# Tuning a minibinder against a bacterial Mth938-like protein

The starting design is a helical minibinder of 78 residues, set against a mostly loop-built surface of a bacterial Mth938-like domain-containing protein.

Target: MERSPRIESVSWGRMEVEGLPAGKDFKLYPGGGREWDWNETGTRHDPGIQPADVQELLDRGATTVVLSKGMEGRLRVDPATLELLRQRDVTVHEAETTEAVRIYNELANNEPADAEPANAAPANSGSGGPRAAKPERVGGLFHSTC

Starting design: MFFSLMREKNLEGFKQYLKEEFGMTDEEINAFLEYYDRKAREALEAGNYEYYYLKFDNYDPDEIIKEFLEELKRRRGQ

Predicted starting complex, target first:
Amino acid sequence: MERSPRIESVSWGRMEVEGLPAGKDFKLYPGGGREWDWNETGTRHDPGIQPADVQELLDRGATTVVLSKGMEGRLRVDPATLELLRQRDVTVHEAETTEAVRIYNELANNEPADAEPANAAPANSGSGGPRAAKPERVGGLFHSTC
Amino acid sequence: MFFSLMREKNLEGFKQYLKEEFGMTDEEINAFLEYYDRKAREALEAGNYEYYYLKFDNYDPDEIIKEFLEELKRRRGQ
């Protein structure tokens, strides 16, 4: 299973992502990423990130989603988006962009090389001992201006 | 949003972005920051709250930067 790309750097208005051209806004997910064009769904800072913005991350198998709120924290997350993610039992991290990048990279660095597909049955043999962590498949939305 | 209220680290990053992406000098950057905050303040003082919201609070900063640079060219007769 393909892993999520790493974010190599972030500064105001510029992100460098493994294997992608530099840009301002990104959707990242297991197996890849692309520039995030807000006009595709009509997203604005308020009410913020919409359910449609995260759907591609879910379709690519993300079980944890990092939502970057901009360098000044001005990008909101529409409550409907949080409700969708809750209903899908997806772990959500919200943070301003510098912190969001750090969280995302830590999660992406901890993905196993042979990650199982999303929804694979958990390994539970030897239930009396420590369990192997379920594979985390991380996606994220990143916005590197306000 | 008012740039005079931006966190210092983000303000420095934004100034660098203006230099690198738009080729602005330090003098032009300072003028832009004053221009932006003045326009935002004028909108609020005039009671144009929907305009303020759409232009200065729910915005794409590149568009306002481009507007400023075009205005600068007009003043210089370029």

All structures and binding outcomes here are computer predictions, not measurements.

Near the binder's N-terminus, M6, N10, F14 and Y17 gather around target W12, with N10 also hydrogen-bonding to target M71 and E72. Farther along, binder Y53 and N58 hold the target's H45–D46 loop, while binder D57 and D62 form salt bridges with target R74 and K24, respectively.

Every swap is in the binder. Each variant is compared with the parent sequence, meaning the best design so far.

## M1->W/K9->S/G13->F/D57->Q

M1 rests against target E72, R74 and C146, and D57 pairs with target R74. K9 and G13 graze target T98 and W12, respectively. What is the binding outcome of these swaps?

Prediction: A large reduction. The variant cannot be reliably placed on the target. Losing the salt bridge may contribute, but no swap is isolated.

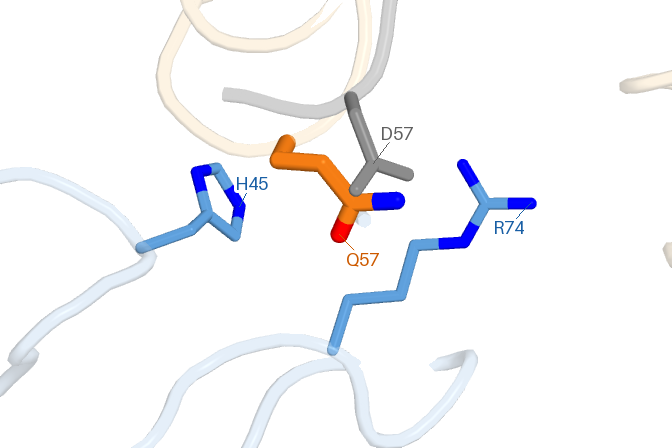
D57->Q near target H45 and R74, with the old side chain gray, the new one orange and target residues blue. Each close-up shows one of several predicted models, with close polar atoms joined by dashes; the text follows the consensus of the predictions, so the two can differ.

## D57->E/Y59->H/D60->L

D57 pairs with target R74, Y59 leans on target C146, and D60 brushes target K24. Would I regret ordering this variant?

Prediction: Not really; binding is about unchanged, and the parent sequence stays. E57 keeps the salt bridge, and H59 contacts target H45, R74 and C146. Losses elsewhere, including a hydrogen bond from Y53 to target D46, may offset the gains.

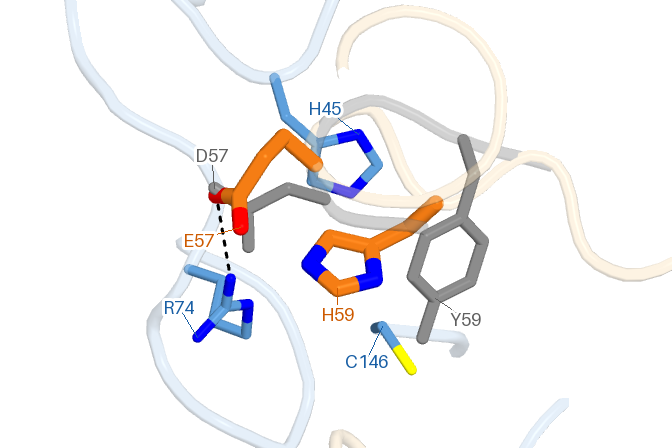
Y59->H and D57->E with target H45, R74 and C146.

## M6->N

M6 lies against target W12 and E72. Is asparagine harmful or helpful here?

Prediction: Neither, and the swap is not kept. N6 only grazes target E96, and N10 loses its hydrogen bond to target E72. The methionine's packing therefore seems dispensable.

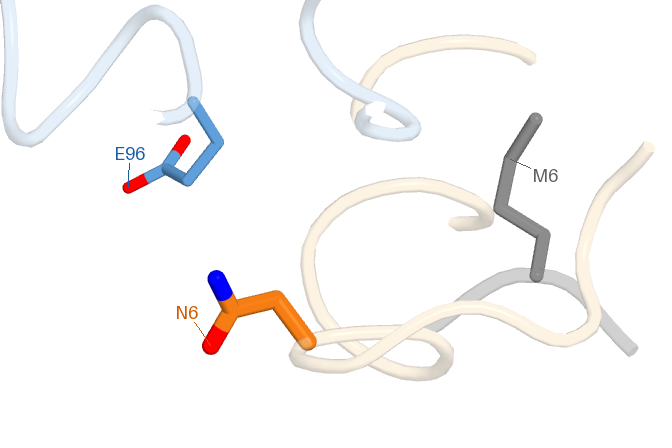
M6->N near target E96, with the old binder laid onto the new pose.

## M1->Y/F14->A/Y53->Q/Y59->K

M1 touches target E72, R74 and C146, while F14, Y53 and Y59 meet target W12, D46 and C146, respectively. Does this variant bind better?

Prediction: No, it binds far worse, and no dependable complex emerges. Removing aromatic rings across the interface is a plausible cause, though the blame cannot be divided.

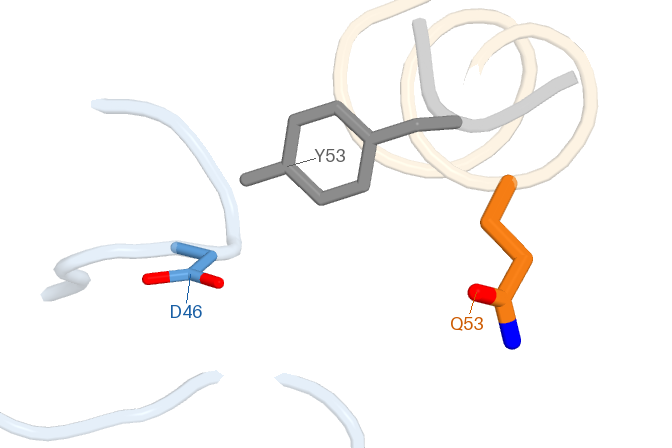
Y53->Q near target D46, with the variant laid onto the earlier design's pose.

## Y59->Q

Y59 sits in a binder loop, against the target's terminal C146. Is glutamine a gain or a loss?

Prediction: Seemingly a large gain, and this becomes the parent sequence. Q59 only skims target H45 and C146, but its neighbor D60 gains a hydrogen bond to target H45. Shedding the bulky ring may let the loop settle, although the contacts hardly explain so large an effect.

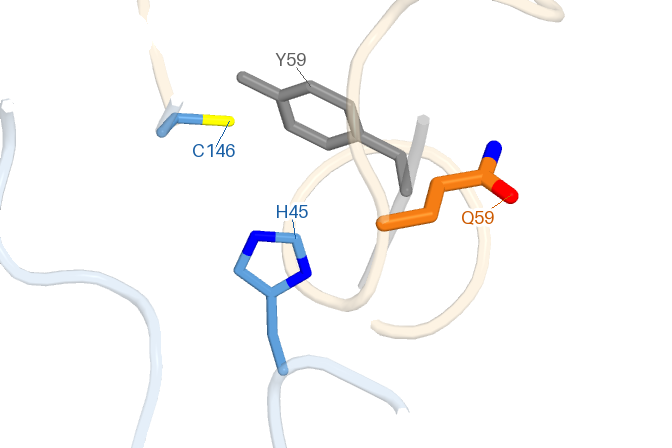
Y59->Q with target H45 and C146.

## N10->K/Q59->T/P61->I

N10 nestles among target W12, M71 and E72. Q59 skims target H45 and C146, and P61 also grazes that cysteine. Is this variant a worse binder than the parent sequence?

Prediction: Yes, it binds worse. K10 keeps the hydrogen bond to target M71's backbone and pairs with target E96, but leaves target W12 and E72. I61 reaches target W12 and C146. The new contacts may not repay the loss of asparagine's fit.

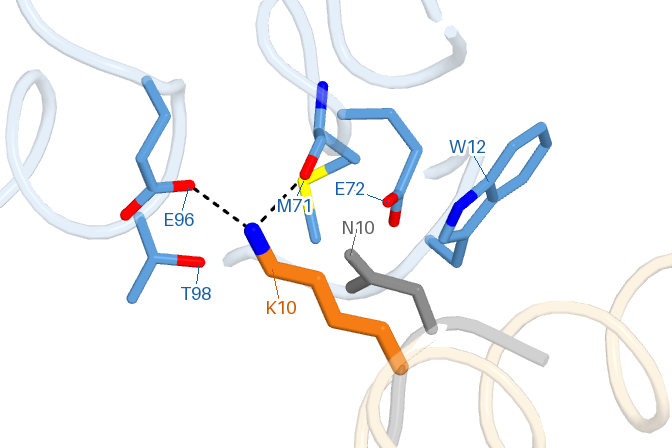
N10->K with target W12, M71, E72, E96 and T98.

## N10->I

N10, in the first helix, touches target W12 and hydrogen-bonds to target E72 and the M71 backbone. What does isoleucine do to binding?

Prediction: It reduces binding. I10 still touches target M71 and E72, but its side chain cannot form hydrogen bonds, which likely matters. Some bonds to the target's H45–D46 loop also disappear.

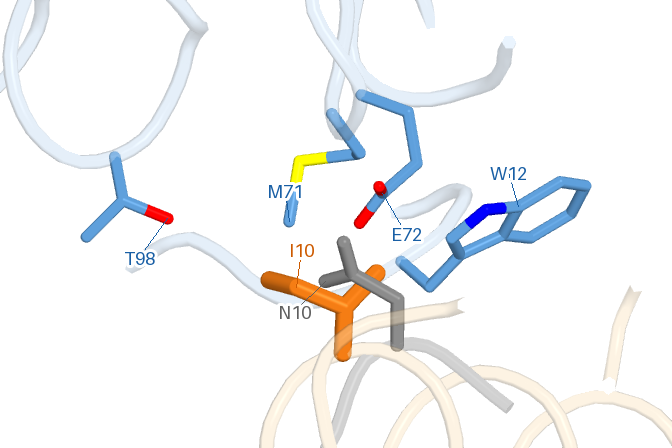
N10->I with target W12, M71, E72 and T98.

## N10->Y

N10's small amide sits among target W12, M71 and E72. Would I regret ordering tyrosine instead?

Prediction: Probably; binding gets far worse, with no trustworthy placement on the target. Tyrosine can form hydrogen bonds, but its ring is probably too large for this spot.

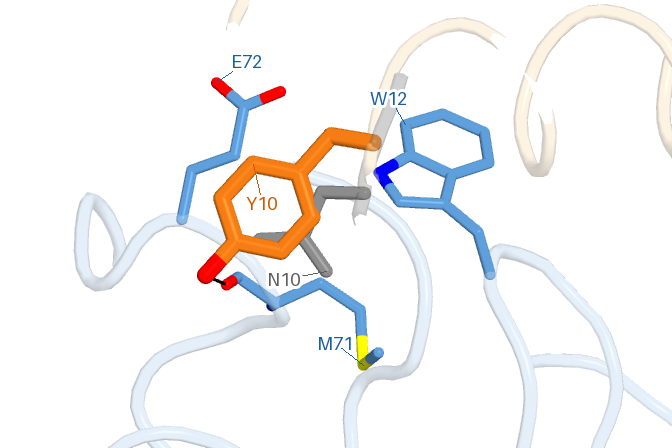
N10->Y with target W12, M71 and E72.

## D60->W

Loop residue D60 hydrogen-bonds to target H45 and T145. Is tryptophan harmful or helpful to the complex?

Prediction: Very harmful. W60 finds no lasting partner, the binder shifts, and Y53 and N58 lose hydrogen bonds to the target's H45–D46 loop. The small polar aspartate may help keep this region aligned.

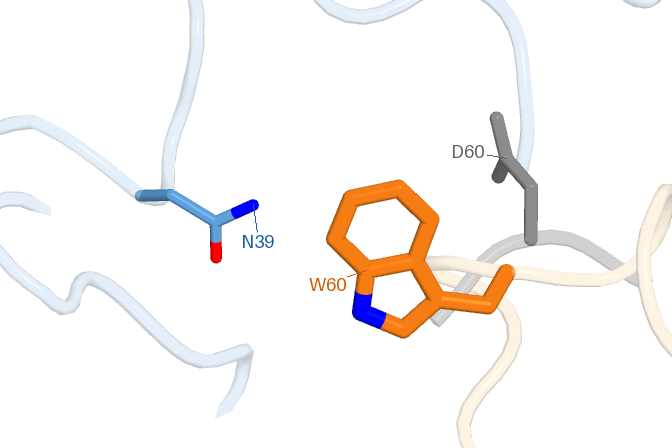
D60->W near target N39, with the old binder laid onto the new pose.

## F14->L/I29->V/D57->E/P61->I

F14 contacts target W12, D57 pairs with target R74, and P61 grazes target C146. I29 has no regular partner on the target. Do these swaps improve binding?

Prediction: Yes, binding goes up, and all are carried forward. L14 still meets target W12, E57 keeps the salt bridge and adds backbone hydrogen bonds to target H45 and R74, and I61 presses against target C146. Y17 also reaches target K24 and T145. Fuller packing may explain the gain, but no single swap can claim it.

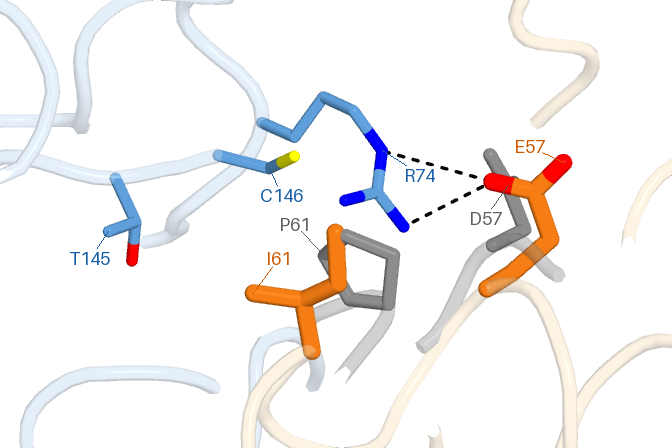
D57->E and P61->I with target R74, T145 and C146.

## L14->F/D60->L/D62->P/E63->K

L14 touches target W12. D60 now forms a salt bridge with target K24, near target D25 and W38. D62 touches the same lysine, and E63 brushes target N39. Is this variant a gain or a loss?

Prediction: Seemingly a large loss, with no credible bound arrangement. Stripping the acids around target K24 and putting proline in a helix are both plausible causes.

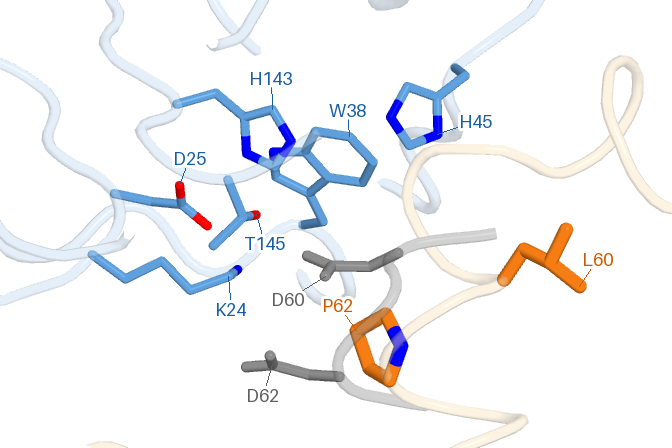
D60->L and D62->P near target K24, D25, W38, H45, H143 and T145, with the variant laid onto the earlier design's pose.

## R7->K

Loop residue R7 has no lasting target contact in the parent sequence. Does lysine make this a worse binder?

Prediction: No, it binds about the same, and R7 stays. K7 also finds no partner, so preserving the charge probably changes little.

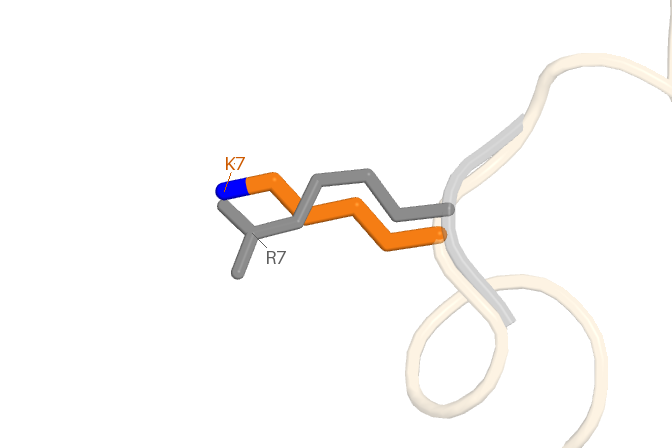
R7->K, with no target residue close enough to draw.

## K9->E/E45->A/I64->S

The binder's K9, E45 and I64 lie in separate helices, none steadily touching the target. What is the binding outcome?

Prediction: An improvement, and this becomes the parent sequence. The new residues make no steady contact either, and E57 loses its backbone hydrogen bond to target H45. The contacts do not explain this gain.

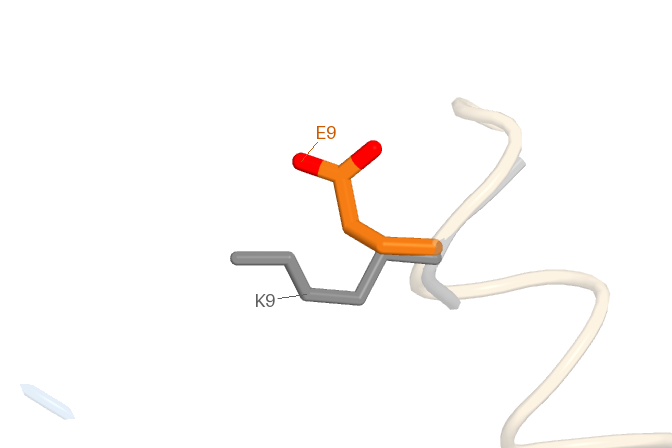
K9->E, with no target residue close enough to draw.

## I61->Y

I61, in the fourth helix, rests on target T145 and C146. Would I regret ordering tyrosine there?

Prediction: Probably; binding gets worse. Y61 touches target W12 and C146, while Y17 leaves target T145 and M1 leaves target E72 and R74. The larger ring may displace neighboring contacts.

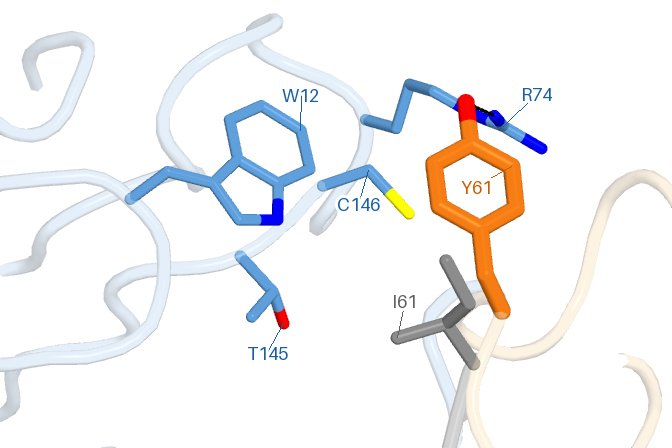
I61->Y with target W12, R74, T145 and C146.

## L14->Y/F56->W/N58->Y

L14 meets target W12, F56 grazes target R74, and N58 hydrogen-bonds to the backbone of target H45 and D46. Are these swaps harmful or helpful?

Prediction: Very harmful. Y14 still meets target W12, but W56 has no steady partner. Y58 lies against target H45, D46 and R76 without asparagine's hydrogen bonds, and Y53 lets go of target D46. Losing this polar network is the likeliest cause, though it is not isolated.

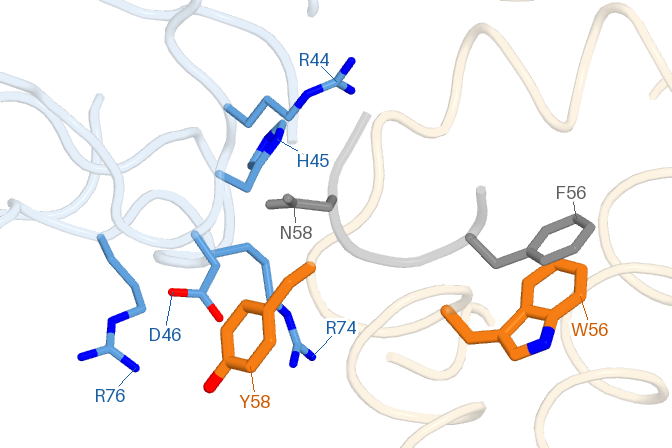
N58->Y and F56->W with target R44, H45, D46, R74 and R76.

## Y53->R/F56->D/E57->S

Y53 hydrogen-bonds to target D46, while F56 brushes target R74 and E57 pairs with it. Does this variant bind better?

Prediction: No, it binds far worse. D56 takes over the salt bridge and the S57 backbone bonds to target H45, but R53 sits near the similarly charged target R76. Repulsion, together with N58's lost backbone bonds to target H45, may outweigh the new pairing.

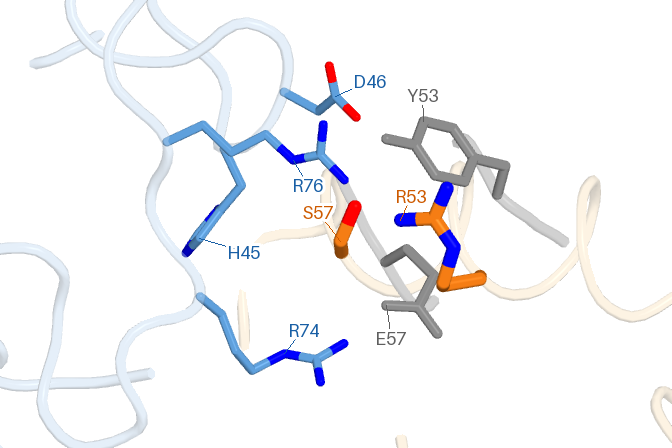
E57->S and Y53->R with target H45, D46, R74 and R76.

## I61->V

I61 covers target T145 and C146. Is the shorter valine a gain or a loss?

Prediction: Seemingly neither, so I61 stays. V61 still touches target T145 but not C146, suggesting that a smaller branched side chain is enough.

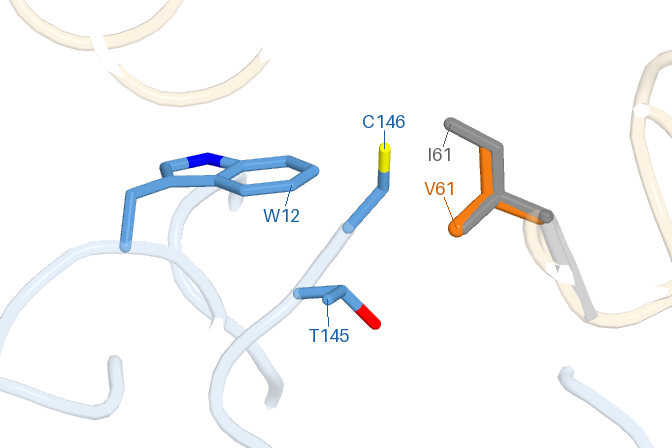
I61->V with target W12, T145 and C146.

## What this target wants from a binder

The best design carries K9->E/F14->L/I29->V/E45->A/D57->E/Y59->Q/P61->I/I64->S and is predicted to bind far better than the start, with a confidently modelled interface.

Final design: MFFSLMREENLEGLKQYLKEEFGMTDEEVNAFLEYYDRKAREALAAGNYEYYYLKFENQDIDESIKEFLEELKRRRGQ

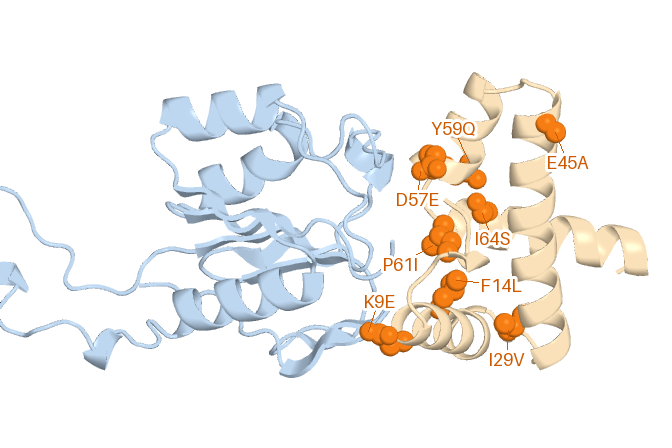
The final complex, with the target pale blue, the binder pale orange and side chains that differ from the start as orange spheres.

The predictions favor small amides facing the target's loop backbones. Binder N10 suits the site formed by target W12, M71 and E72 better than isoleucine or tyrosine does. Binder N58, supported by Y53, holds the target's H45–D46 loop, though the evidence for both comes from combined swaps.

They also favor moderate hydrophobic packing: binder L14 and Y17 on target W12, and isoleucine or valine at binder position 61 against the target's C-terminus. Acids at binder positions 57, 60 and 62 complement target R74 and K24. At binder position 59, glutamine in place of tyrosine gives the clearest predicted gain from a single swap.

The predictions disfavor large rings at binder positions 10, 60 and 61, and probably 58. Less certainly, they disfavor positive charge near target R76 and removal of the acids facing target K24.